User: The target is a YCII-related domain-containing protein from Hyphomicrobiales.

Target sequence: MLIVRLAYNAPGKENERAQNLAAHSAHLRSGMAKLLQSGPIYAADGERVGALIVFDAQDFAEVEAFSAADPFVSSGVYNEVRLMRWEKTIG

Starting nanobody, numbered sequentially along its chain: QVQLQESGGGLVQAGGSLRLSCAGSGRTSSIFAVAWFRQAPGKEREFVSSIVFVNNYIVYRDSVKGRFTIARDNAANAVYLQMNSLKPEDTAVYYCAAILKGSGEFYWGQGTQVTVSS

Here is the predicted structure of the unmutated complex.
Amino acid sequence: MLIVRLAYNAPGKENERAQNLAAHSAHLRSGMAKLLQSGPIYAADGERVGALIVFDAQDFAEVEAFSAADPFVSSGVYNEVRLMRWEKTIG
Amino acid sequence: QVQLQESGGGLVQAGGSLRLSCAGSGRTSSIFAVAWFRQAPGKEREFVSSIVFVNNYIVYRDSVKGRFTIARDNAANAVYLQMNSLKPEDTAVYYCAAILKGSGEFYWGQGTQVTVSS
Repeated sequence: MLIVRLAYNAPGKENERAQNLAAHSAHLRSGMAKLLQSGPIYAADGERVGALIVFDAQDFAEVEAFSAADPFVSSGVYNEVRLMRWEKTIG
Repeated sequence: QVQLQESGGGLVQAGGSLRLSCAGSGRTSSIFAVAWFRQAPGKEREFVSSIVFVNNYIVYRDSVKGRFTIARDNAANAVYLQMNSLKPEDTAVYYCAAILKGSGEFYWGQGTQVTVSS
């Protein structure tokens, strides 16, 4: 199934982000989960507010485990994470 | 820099129990999380359970909740998977994997066979 993770940045976490960026990037490429698409999201004013990932996963638990092991989640760089099943109808 | 070895697999009757061990050697202080996966013949590898070391956050695949328990033993430098109420559909090779701090590198063990007979 396709599962979407929306993750939103916490304010004031610039140091934690810098310290964890390499580990976060490696986690996304680790093969713990199958990522189909990943990228930052921006507000209308151009501010980077978080990231979106589309997973090809067997269940929500697989994506929950990936997200719990994400250094940006455990370090508090993200303060809100939402997981949703997604159905691709166009594209 | 990290080596993982699974043990504790074997043949067991349905309803039985097994305890798998994932023992680490090398730079094990760099391990951030451990996950268990399994793969049955002709099937995709699937997630079973995980533990994140910094906060002891544990996840289980829905089909094993209430039957399997993951636990960490820092003194033994090991992670265990206690598998109770085993079913034939739990038959697979079980792998542990470690996720490292800093680098985010991902290390696999060699696997241990679990066979549940009906």

The structures and binding effects discussed here are computed predictions, not experimental measurements.

What does Y57R do in the binder's CDR2?

Reply: Y57R is predicted to bind far worse. The binder's Y57 hydrogen-bonds to target E64 and rests against E64 and A68. Arginine could in principle pair with the glutamate, yet no reliable complex emerges, suggesting that charge cannot replace the ring's fit. The starting design remains the template.

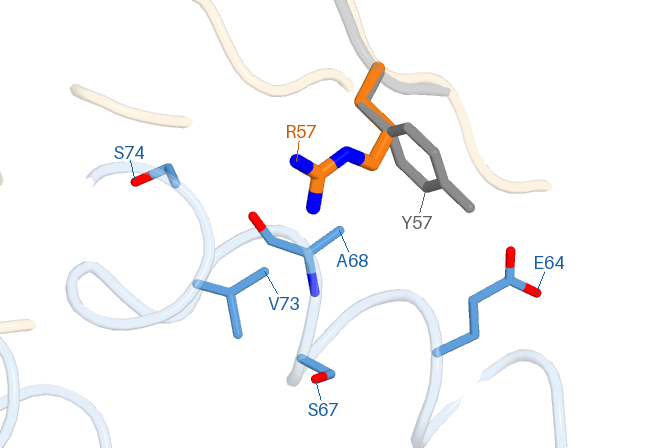
Y57R overlaid on the template's pose, with the old side chain gray, the new one orange and target residues, including E64 and A68, blue. Each close-up shows one of several predicted models, with close polar atoms joined by dashes; some don't hold up in repeat predictions, and the text doesn't count them.

User: What about G104H in CDR3?

Reply: G104H is predicted to impair binding severely and is dropped. The glycine grazes target A23, A26, H27 and S30, while the histidine design has no dependable placement. There is probably too little room for a ring so close to this helix.

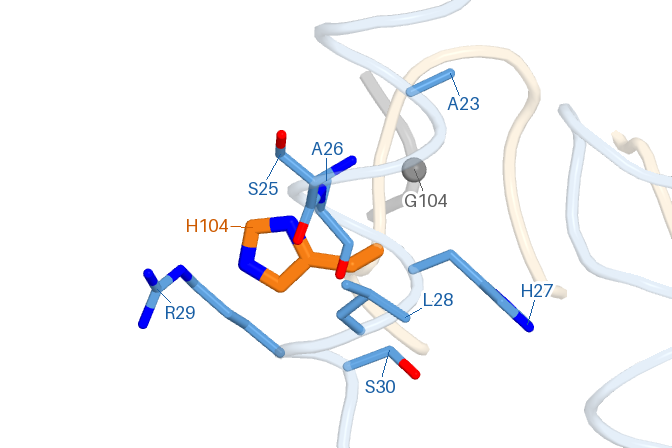
G104H on the template's pose, with target A23, A26, H27 and S30.

User: And G102F, in the same loop?

Reply: G102F is predicted to bind much more weakly, so the template stands. The glycine's backbone hydrogen-bonds to that of target A23. With phenylalanine, no convincing bound arrangement appears, perhaps because this loop cannot accommodate the rigid aromatic ring against the target.

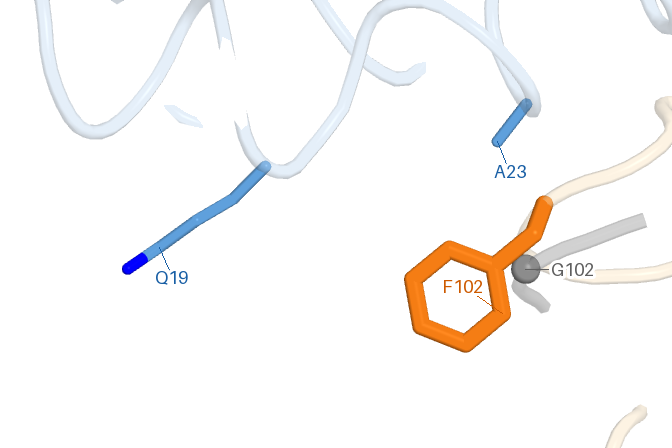
G102F on the template's pose, near target Q19 and A23.

User: How does F32N in CDR1 fare?

Reply: F32N is predicted to bind better and becomes the template. Phenylalanine lies against target A69 and S74, whereas asparagine only brushes A69. A smaller polar group may suit this spot, though the reduced contact alone does not explain the gain.

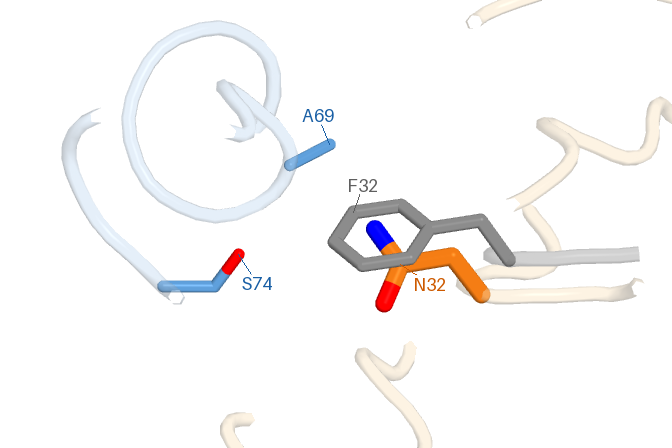
F32N beside target A69 and S74.

User: What happens with F106I in CDR3?

Reply: F106I is predicted to improve binding and joins F32N in the template. Both side chains sit against target S30 and M32. Isoleucine keeps the hydrophobic character that suits methionine, and its more compact shape may fit better.

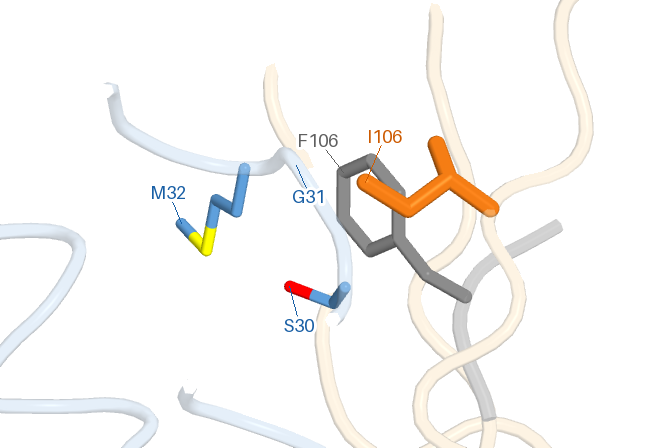
F106I with target S30, G31 and M32.

User: And S103T, also in CDR3?

Reply: S103T is predicted to be harmless but brings no gain, so it is not kept. Either residue just skims target A26, apparently leaving the added methyl group little to do.

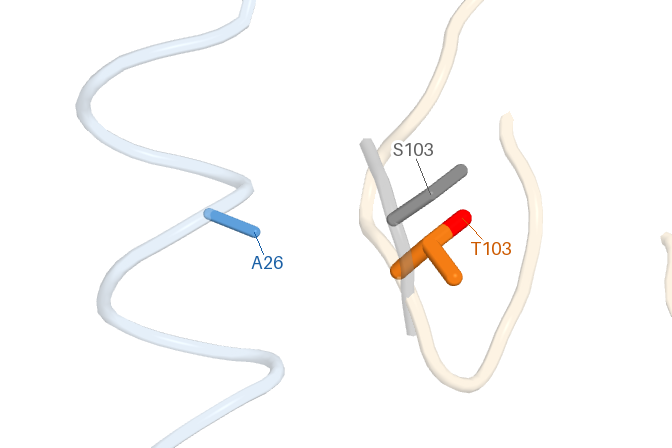
S103T near target A26.

User: What does A33V do in CDR1?

Reply: A33V is predicted to bind worse, and alanine stays. Valine turns a faint contact with target A69 into real packing, but a hydrogen bond from binder N32 to the A69 backbone, seen in this model of the template, disappears. The extra bulk may displace its neighbour.

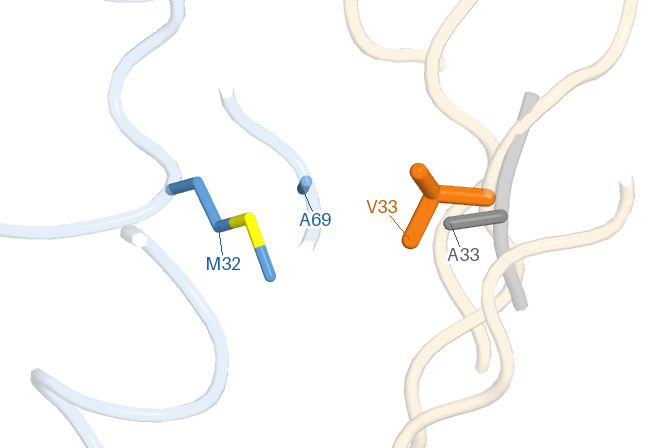
A33V with target M32 and A69.

User: How about V59I in CDR2?

Reply: V59I is predicted to be very harmful and is discarded. Like valine, isoleucine lies against target A61, E64 and A65. Elsewhere, however, binder N32 loses its hydrogen bond to target A69, and binder V52 and Y57 stop packing against target A69 and E64, respectively. One extra carbon may be enough to shift the binder along this helix.

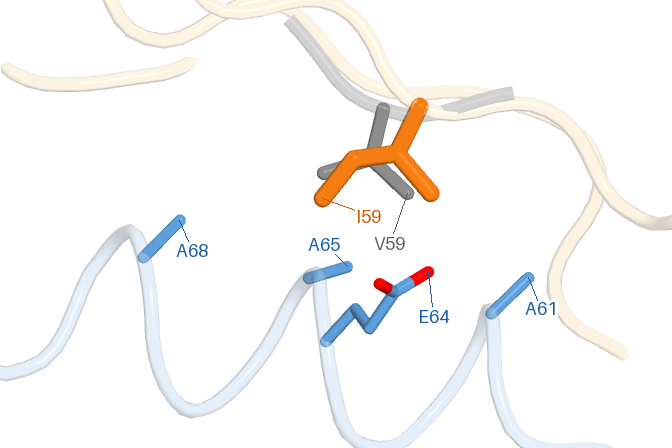
V59I facing target A61, E64, A65 and A68.

User: What is the effect of Y57L?

Reply: Y57L is predicted to bind far more weakly, leaving the template unchanged. Leucine is hydrophobic, but it lacks tyrosine's hydroxyl for target E64 and its flat surface for E64 and A68. These losses may be why no trustworthy complex is found.

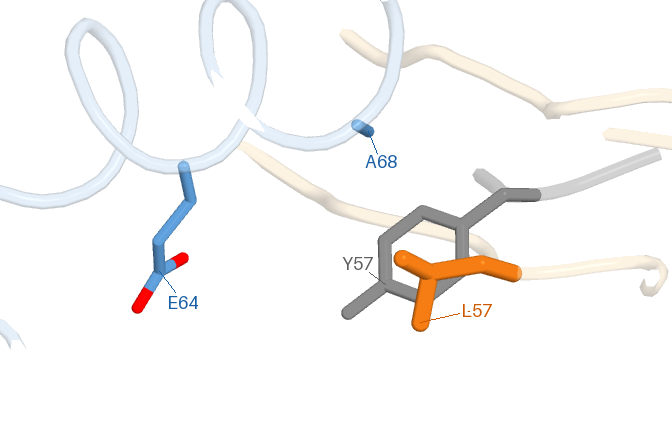
Y57L on the template's pose, beside target E64 and A68.

User: And S29D in CDR1?

Reply: S29D is predicted to leave binding about the same and is not adopted. Neither residue contacts the target consistently, which probably makes the added charge irrelevant to the interface.

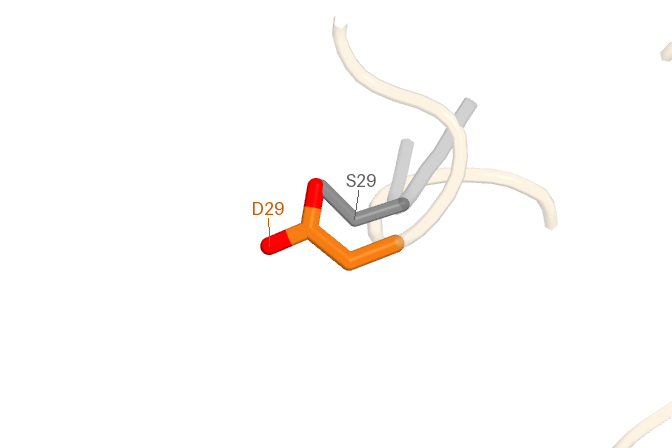
S29D, with no target residue close enough to draw.

User: What about S30D, next door on the binder?

Reply: S30D is predicted to be harmless too, and the template keeps serine. This binder position has no lasting contact with the target before or after the swap.

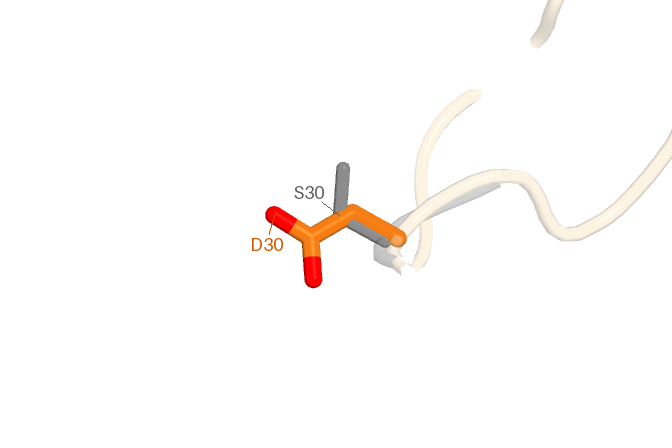
The binder's S30D swap, with no target residue in range.

User: How does I106Q do?

Reply: I106Q is predicted to impair binding greatly, so isoleucine stays. Glutamine still meets target S30 and M32, and even adds hydrogen bonds to the backbone and side chain of S30. Those bonds may not repay the cost of taking an amide out of water and placing it beside methionine.

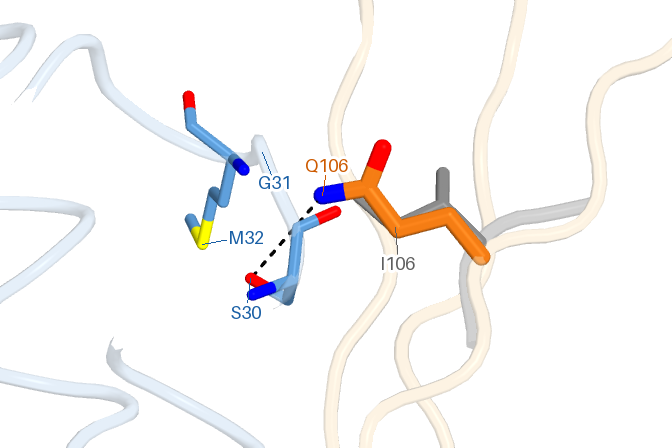
I106Q with target S30, G31 and M32.

User: What happens with Y57T?

Reply: Y57T is predicted to bind much worse and is set aside. The design has no well-defined binding mode. Threonine retains a hydroxyl, but is probably too short to reproduce tyrosine's bond to target E64 or its coverage of A68.

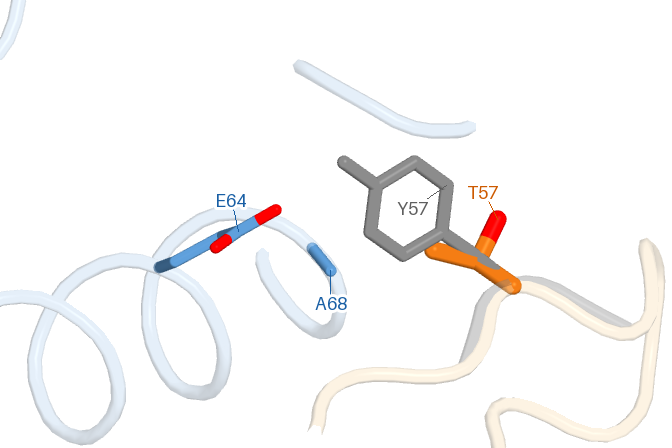
Y57T on the template's pose, near target E64 and A68.

User: And Y57V?

Reply: Y57V is predicted to be strongly harmful, so tyrosine remains. Again the binder cannot be placed with confidence. Valine's side chain cannot hydrogen-bond to target E64 and offers A68 less surface. Together with arginine, leucine and threonine, it suggests that charge, hydrophobicity or a hydroxyl alone is insufficient here.

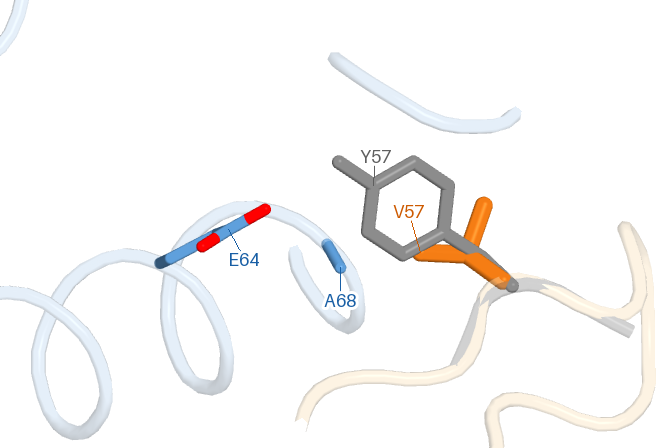
Y57V on the template's pose, with target E64 and A68.

User: What does S50W do in CDR2?

Reply: S50W is predicted to bind far worse and is not kept. Serine lightly touches target A65, while tryptophan yields no credible complex. Its large ring probably crowds the space between the proteins.

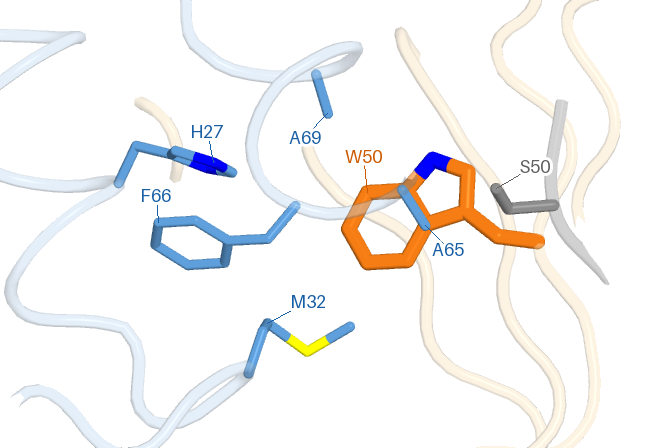
S50W on the template's pose, among target H27, M32, A65, F66 and A69.

User: How about G102L in CDR3?

Reply: G102L is predicted to bind more tightly and enters the template. Before this swap, the glycine only grazes target A22, A23 and A26, without the starting design's backbone hydrogen bond. Leucine likewise just brushes A23 and A26, so the contacts leave the gain unexplained. A flexible aliphatic chain may suit these alanines better than phenylalanine does, although that swap belongs to a different template.

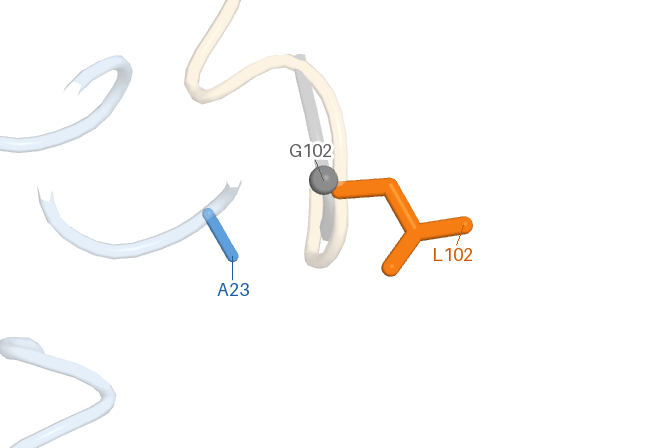
G102L beside target A23.

User: Which design comes out best overall?

Reply: F32N/G102L/F106I, which is predicted to bind far better than the start, with a confidently modelled interface.

Its sequence: QVQLQESGGGLVQAGGSLRLSCAGSGRTSSINAVAWFRQAPGKEREFVSSIVFVNNYIVYRDSVKGRFTIARDNAANAVYLQMNSLKPEDTAVYYCAAILKLSGEIYWGQGTQVTVSS

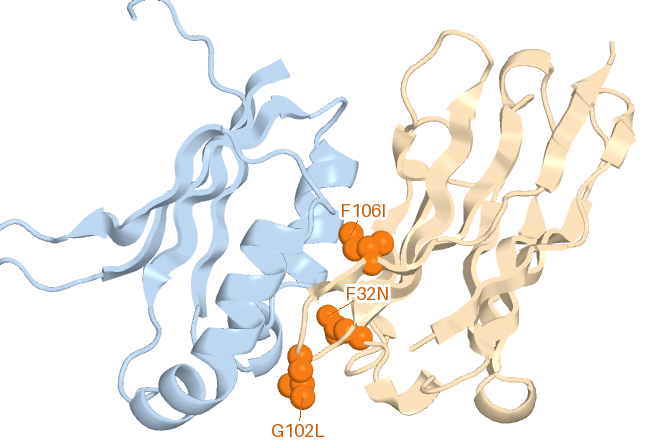
The whole final complex, with the target pale blue, the binder pale orange and the side chains changed from the start as orange spheres.

User: What does this target want from a binder?

Reply: The predictions favor closely fitted hydrophobic side chains along the target's alanine-rich helix. Binder F47 covers target A61, E62 and A65, binder V59 covers A61, E64 and A65, and binder V52 covers A68 and A69. At binder position 57 they favor tyrosine, which both packs and hydrogen-bonds with target E64.

Polar links complete this face: binder N32 to the target's A69 backbone, a backbone hydrogen bond between framework R45 and target Q58, and a salt bridge from framework R61 to target D59. In CDR3, the predictions favor aliphatic residues, with I99 against target M32, I106 against target S30 and M32, and leucine at 102. The roles of binder R45, F47, V52, R61 and I99 rest on modelled contacts alone, since no swap tests them.

On the binder, the predictions argue against replacing Y57, adding bulk at A33, S50, V59 or G104, and placing phenylalanine at 102 or glutamine at 106. They favor a matching shape over simply adding contact or hydrogen bonds.